Nanobody design against a tetratricopeptide repeat-containing protein from Flavobacteriaceae

The target, a Flavobacteriaceae tetratricopeptide repeat-containing protein (possibly one domain of it): MNREDFFESLDADNPPEDFAPALKVLWHDAQEDWEAAHDIAQDMPDNLGSWLHGYLHLKEGDRWNAAYWYRQANQPFPESGITAEFDRLLEYLLNT

The starting nanobody, numbered sequentially along the chain: EVQLVESGGGLVQAGGSLRLSCVASGISVSKAALAWYRQPPGNERDWVATIHKAYTAYADSVKGRFTVSRDNAKNTLYLQMNSLEPEDTATYYCWDYGKKIWGQGTLVTVSS

Folding the sequences together gives this model.
Amino acid sequence: MNREDFFESLDADNPPEDFAPALKVLWHDAQEDWEAAHDIAQDMPDNLGSWLHGYLHLKEGDRWNAAYWYRQANQPFPESGITAEFDRLLEYLLNT
Amino acid sequence: EVQLVESGGGLVQAGGSLRLSCVASGISVSKAALAWYRQPPGNERDWVATIHKAYTAYADSVKGRFTVSRDNAKNTLYLQMNSLEPEDTATYYCWDYGKKIWGQGTLVTVSS
């Protein structure tokens, strides 16, 4: 899967069923549906789930909660803003 | 019918700036997932930048120099290109991911 495929999928009403949970989080986030994205991320038990969870709280301005989740994810707390962090997450997922 | 029409290309010296326009009809640039691609002479089309709602992303080769934006009232997508290099010479296309429609392209030539 590449970046073009991800953005092509955004024309549909729902994420592709074969997207991994992490990609579905970013899909819903790109659609500006924070609740749907958060519902998936909070149920992911791994470090990637924590990273996505922290990102979503950062996006809503809850830096305290975001910092907790970034620590759980063992990821650096972002200093470059939300658009850069979305891009970093998407690039990570597309390369794994 | 969806149409994308690029304009604003031309000849520019290295270090210069250009702003490209892509006027859309049949879609709303405020809602569509849109991109700029470029095709250097004799090469394949390369992704340049993407915009969807609040999100933008850029190819590594153009980060910090190019900015994608839009004017919803004019239904127009823009690409501001600064610090142009000869390697930026290409035909630039706008693309609608959902409709899978290309514009006709606008040629940018960057001279040394």

Every structure and binding effect described here was a computational prediction, with nothing measured.

Round one put glutamate in place of Gly98, in the binder's CDR3, and predicted affinity went down. The starting design had no reliable placement on the target, and neither did the variant. Glutamate adds a negative charge and restricts the backbone more than glycine does, but there were no trustworthy contacts to show whether either mattered. The starting sequence remained the working design.

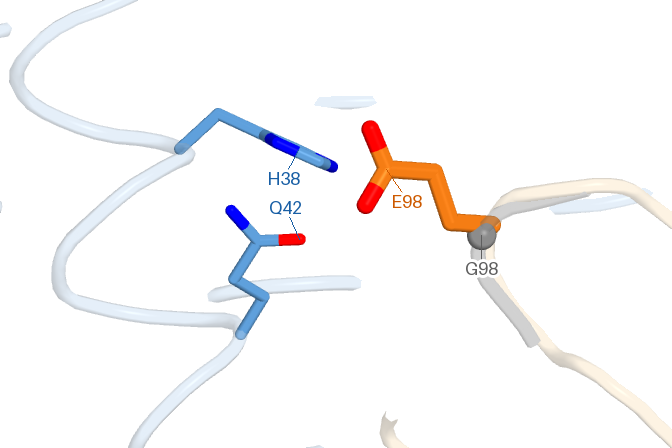
Glutamate in place of Gly98 near target His38 and Gln42, with the old binder laid onto the new pose and, as in all close-ups, the old side chain gray, the new one orange and target residues blue. Only one of the repeated predictions is pictured each time, with dashes for its possible hydrogen bonds; the text follows the consensus of the predictions, so the two can differ.

Round two combined leucine in place of Tyr55, in CDR2, with asparagine in place of Tyr97, in CDR3. When the pair was modeled, the complex was destabilized. Two aromatic rings had given way to smaller side chains, one nonpolar and one polar, and the binder still had no dependable pose. The loss could not be assigned to either replacement, and the pair was dropped.

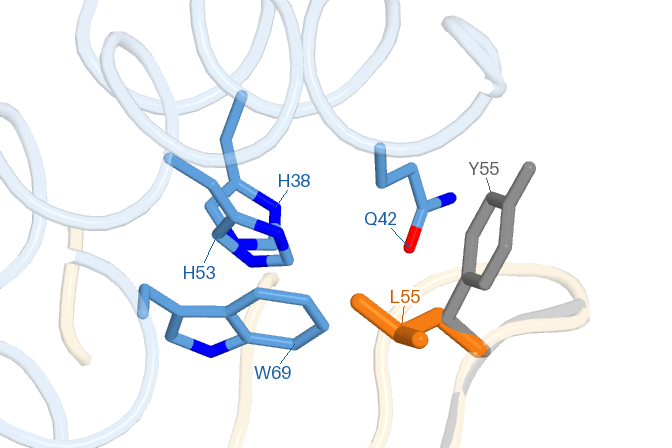
Leucine in place of Tyr55 with target His38, Gln42, His53 and Trp69, the old binder laid onto the new pose.

Round three tried leucine in place of Tyr55 alone, and the model said it greatly strengthened the interface. The binder now settled into a defined position, with Leu55 resting against the target's Phe7 and Phe86. These rings lie far apart in sequence but together offer a hydrophobic patch, which a branched, nonpolar side chain probably suited because it had no hydroxyl to accommodate. This variant became the working design. It also showed that adding Asn97 had been enough to cancel the benefit in round two.

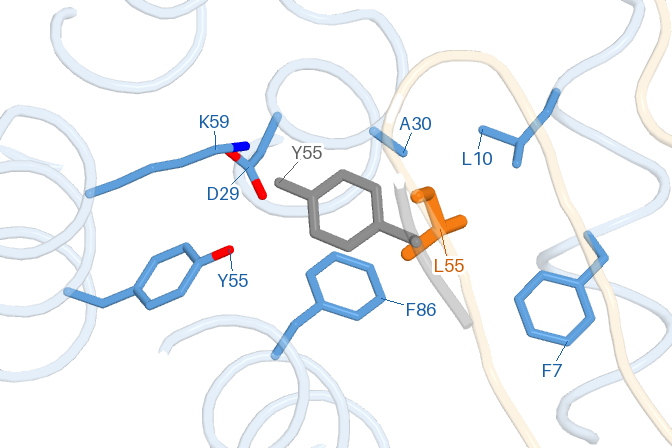
Leucine in place of the binder's Tyr55, with target residues including Phe7, Leu10, Ala30 and Phe86.

Round four introduced serine in place of Ala54 and tyrosine in place of Leu55, both in CDR2, and binding was expected to weaken. The backbone of Ala54 had hydrogen-bonded to target Glu32, whereas Ser54 only grazed Glu32 and Thr83. Tyr55 looked respectable locally, keeping the packing on target Phe7 and Phe86 and adding hydrogen bonds to Arg3 and Asp87, and the binder's Lys100 picked up target Glu8.

However, the binder's His52 and Lys53 both let go of target Gln31, and its Lys63 lost a salt bridge to target Asp87. My reading is that the new contacts did not repay the disturbance around them, though the two replacements could not be separated. The working design kept Ala54 and Leu55.

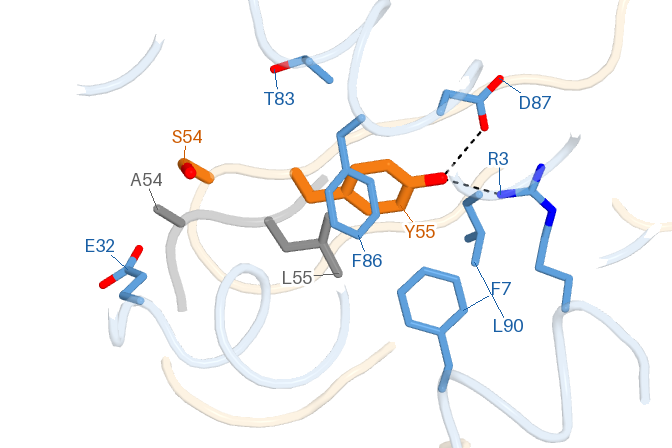
Tyrosine in place of Leu55 and serine in place of Ala54, with target residues including Arg3, Phe7, Glu32, Phe86 and Asp87.

Round five put valine in place of Thr50, in CDR2, and the affinity prediction fell. Valine has nearly the shape of threonine, with a methyl group where the hydroxyl was, and both lay against target Phe7. A more hydrophobic residue might seem a natural partner for that ring, and the contacts did not explain why it did worse. Thr50 stayed.

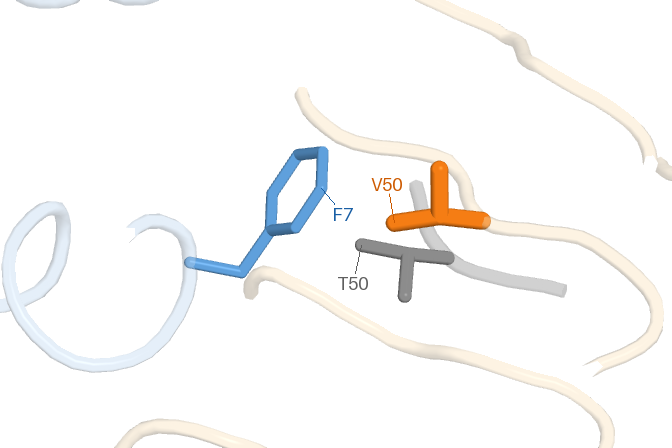
Valine in place of Thr50, shown with target Phe7.

In round six, threonine in place of Tyr97 left the modeled complex much less stable. The tyrosine had stretched across target Glu4, Phe7 and Glu8, which sit about a turn apart on one face of a helix. With threonine, the binder no longer had a credible pose. A short side chain presumably could not cover both the phenylalanine ring and the nonpolar stems of the glutamates, so Tyr97 was retained.

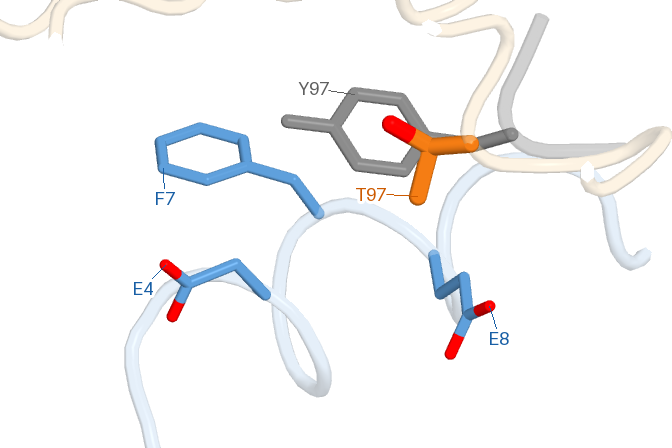
Threonine in place of Tyr97, shown with target Glu4, Phe7 and Glu8.

Round seven paired phenylalanine in place of Leu55 with isoleucine in place of Thr56, both in CDR2. According to the model, this weakened the interface severely. Leu55 had been seated on target Phe7 and Phe86, while Thr56 only brushed Thr83, and after the change no reliable placement remained. A rigid ring may have fitted less well than leucine, but the isoleucine could also have been responsible. Extra hydrophobic bulk was no help here, and neither replacement was kept.

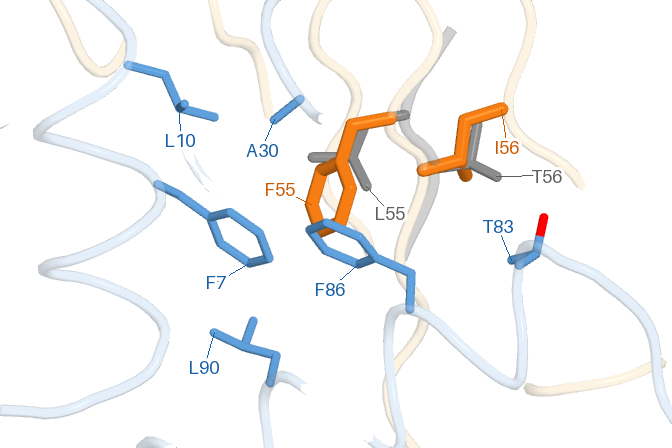
Phenylalanine in place of Leu55 and isoleucine in place of Thr56, laid onto the earlier design's pose, with target residues including Phe7, Thr83, Phe86 and Leu90.

With valine in place of Leu55 and asparagine in place of Tyr97, round eight's variant was expected to bind far more weakly. Both side chains that had rested on target Phe7 were shortened at once, and the pose became uncertain. Rounds two and three had already counted against Asn97, so this result said little about valine by itself. The working design was unchanged.

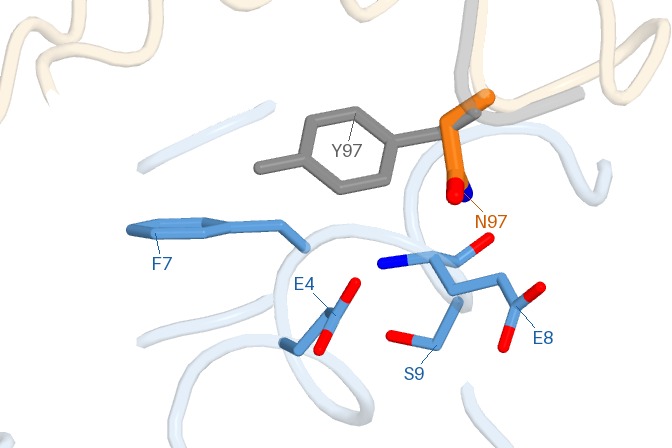
Asparagine in place of Tyr97, laid onto the earlier design's pose, with target Glu4, Phe7, Glu8 and Ser9.

Round nine used phenylalanine in place of His52 and leucine in place of Ala57, both in CDR2, and predicted affinity rose. His52 had leaned on target Leu10 and hydrogen-bonded to Gln31. Phe52 gave up that bond but packed against Leu10, Ala30 and Gln31. Ala57 had hardly reached target Phe7, whereas Leu57 lay against Phe7, Phe86 and Asp87. The binder's Lys100 also gained contact with target Glu8.

Broader nonpolar coverage plausibly outweighed the lost hydrogen bond, although neither replacement was tested without the other. Both went into the working design.

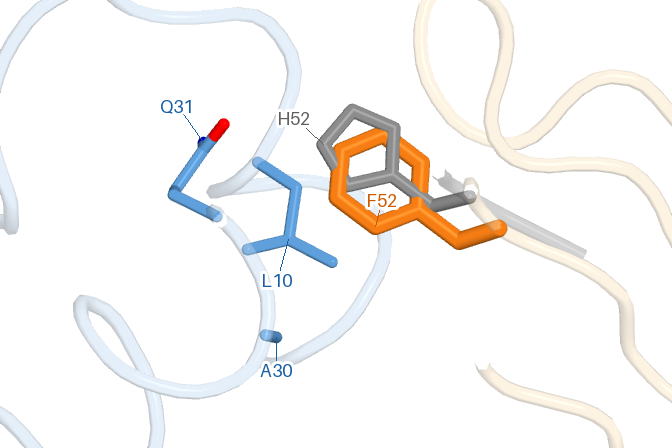
Phenylalanine in place of His52, shown with target Leu10, Ala30 and Gln31.

When valine in place of Ala33, in CDR1, was modeled in round ten, the complex was stabilized. The alanine had made only glancing contact with target Phe7, while valine's extra methyl groups met both Phe7 and Leu10, probably filling spare room beside the hydrophobic patch. The surroundings adjusted too: the binder's framework Trp47 came onto Phe7, and its Leu55 left that ring while staying on Phe86. Val33 was carried forward.

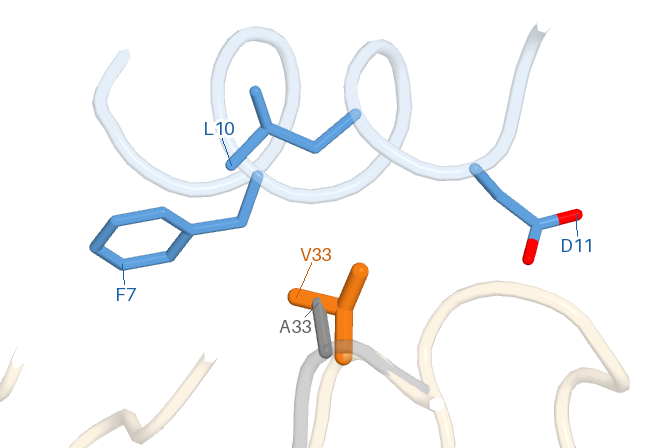
Valine in place of Ala33, shown with target Phe7, Leu10 and Asp11.

Round eleven tried arginine in place of Tyr97, which the model said weakened the interface sharply. A positive charge looked reasonable beside target Glu4 and Glu8, yet the tyrosine's packing on those residues and Phe7 gave way to no dependable pose at all. Taken with threonine and asparagine, this suggested that the position needed a broad aromatic face, for which length and complementary charge were no substitute. Tyr97 remained.

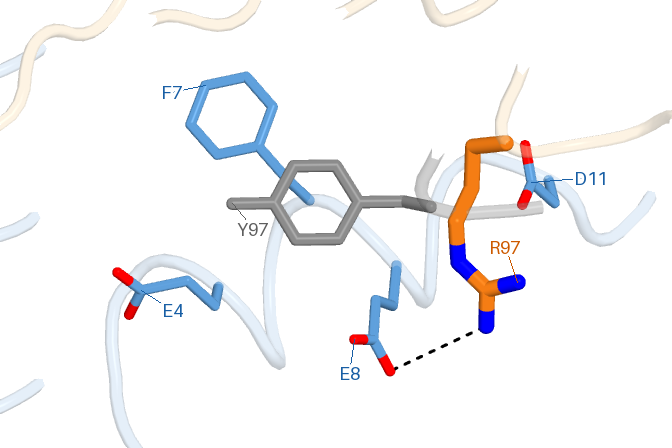
Arginine in place of Tyr97, shown with target Glu4, Phe7, Glu8 and Asp11.

Round twelve introduced leucine in place of Phe52, and binding was expected to be much weaker. Phenylalanine had covered target Leu10, Ala30 and Gln31, but leucine turned up against Phe7 and Phe86 instead. The binder's Ala54 gained packing on target Glu32, and its Leu55 on Thr83. Meanwhile its Trp47 lost target Arg3 and Phe7, and its Lys53 lost a hydrogen bond to the backbone of Gln31. I infer that a flat ring at position 52 helped keep the loop in register, something hydrophobicity alone could not do. The replacement was discarded.

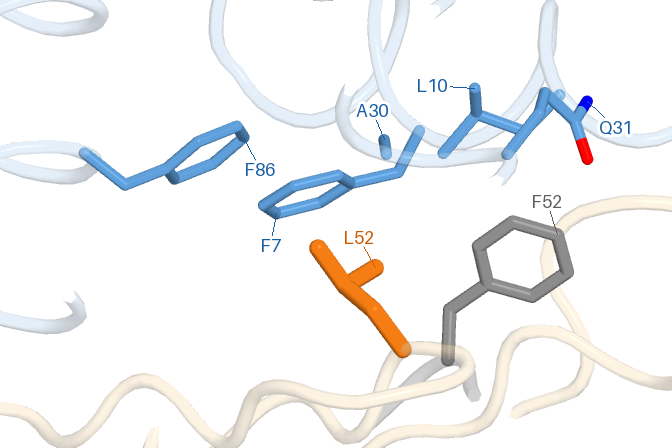
Leucine in place of Phe52, shown with target Phe7, Leu10, Ala30, Gln31 and Phe86.

Round thirteen put glycine in place of Phe52, and predicted affinity dropped steeply. With no side chain, the position lost its packing on target Leu10, Ala30 and Gln31 and merely skimmed Glu32, and the binder adopted a different pose. That fitted the idea of the ring as an anchor, though glycine's flexibility may also have contributed. The working design kept Phe52.

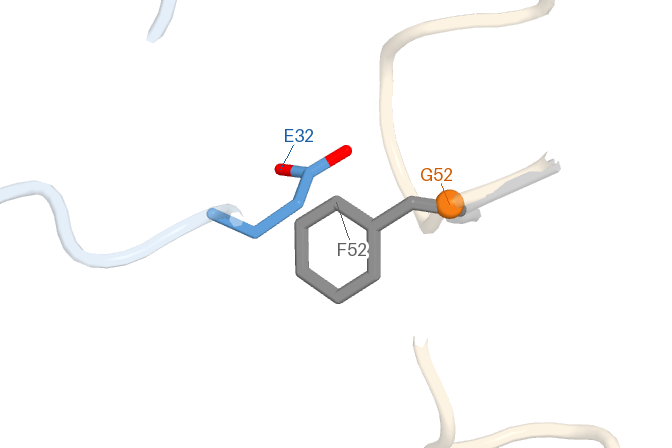
Glycine in place of Phe52 with target Glu32, the old binder laid onto the new pose.

Round fourteen combined valine in place of Lys53 with glutamine in place of Leu57, both in CDR2, and the modeled complex was strongly destabilized. Lys53 had hydrogen-bonded to the backbone of target Gln31 and lain along Gln31 and Glu32, while Leu57 had covered Phe7, Phe86 and Asp87. The variant had no trustworthy placement. Valine lacks lysine's reach and charge, and glutamine would bring a polar amide to the aromatic patch, so either could have done the damage. Both were dropped.

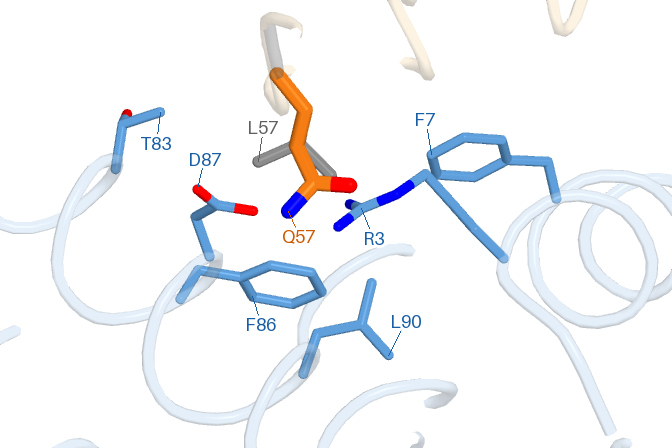
Glutamine in place of Leu57, laid onto the earlier design's pose, with target residues including Phe7, Phe86, Asp87 and Leu90.

Round fifteen tested asparagine in place of Leu55 with phenylalanine in place of Tyr97, and the model reported a far weaker interface. Phe97 preserved the tyrosine's packing on target Glu4, Phe7 and Glu8. Asn55, however, lost leucine's hold on target Phe86 and only just reached Ala30. That made the polar residue at 55 the likelier cause, but a cost from removing the tyrosine hydroxyl could not be excluded. The working design stood.

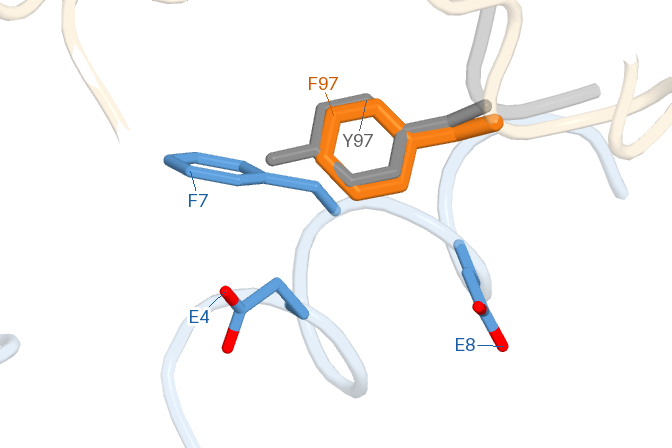
Phenylalanine in place of Tyr97, shown with target Glu4, Phe7 and Glu8.

With serine in place of Lys53, in round sixteen, binding was expected to weaken greatly. Serine did form hydrogen bonds, to the backbone of target Ala30 and to Glu32, but it lost the lysine's bond to the Gln31 backbone and its packing along Gln31 and Glu32. The long side chain, and perhaps its positive charge near the glutamate, seemed to be worth more than the new bonds. Lys53 was kept.

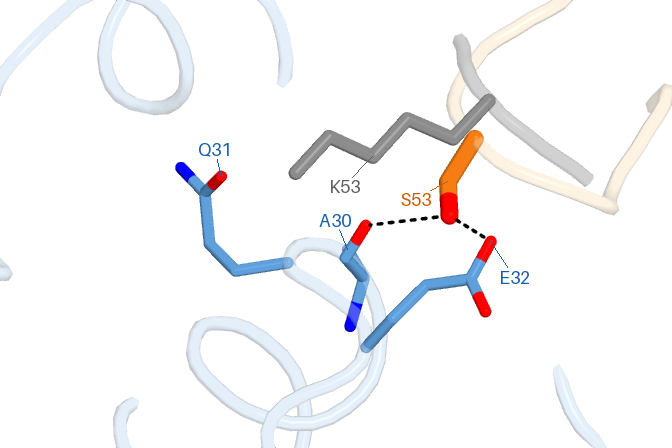
Serine in place of Lys53, shown with target Ala30, Gln31 and Glu32.

The best design overall was the one from round ten, with valine in place of Ala33, phenylalanine in place of His52, leucine in place of Tyr55 and leucine in place of Ala57. It was predicted to bind far better than the start, with a confidently modeled interface.

Its sequence: EVQLVESGGGLVQAGGSLRLSCVASGISVSKAVLAWYRQPPGNERDWVATIFKALTLYADSVKGRFTVSRDNAKNTLYLQMNSLEPEDTATYYCWDYGKKIWGQGTLVTVSS

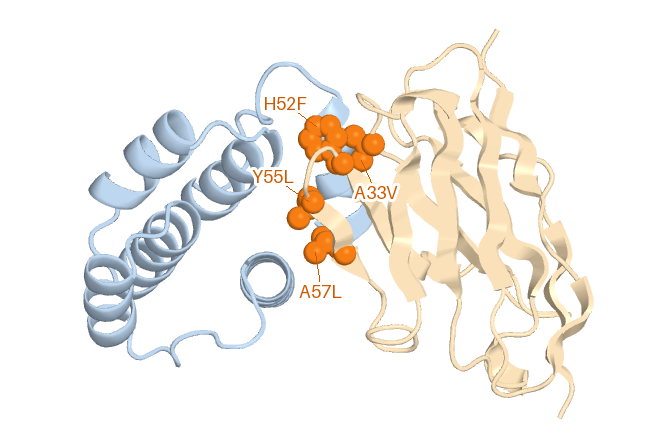
The whole final complex, with the target pale blue, the binder pale orange and the side chains that differ from the start as orange spheres.

For this target, the predictions favored well-fitted nonpolar packing on Phe7, Leu10 and Phe86. The binder's Val33, Trp47, Thr50, Leu57 and Tyr97 surrounded target Phe7, while its Leu55 and Leu57 covered Phe86. The preferred side chains were a small branched one at 33, threonine at 50, leucines at 55 and 57, and aromatic rings at 52 and 97, with phenylalanine at 52 reaching target Leu10, Ala30 and Gln31 and tyrosine at 97 spanning Glu4 to Glu8.

Around that core, the predictions favored a long lysine at binder position 53 against target Gln31 and Glu32, with the backbone of Ala54 also bonded to Glu32. The binder's Lys63 and Lys100 formed salt bridges with target Asp87 and Glu8, and its Tyr37 hydrogen-bonded to Glu4, though these positions were never varied. The predictions argued against removing the ring at 52 or 97, shortening Lys53, or putting valine at 50. Less certainly, since those changes came in pairs, they also disfavored aromatic or polar residues at 55 and a polar one at 57. New hydrogen bonds did not rescue variants that gave up established contacts.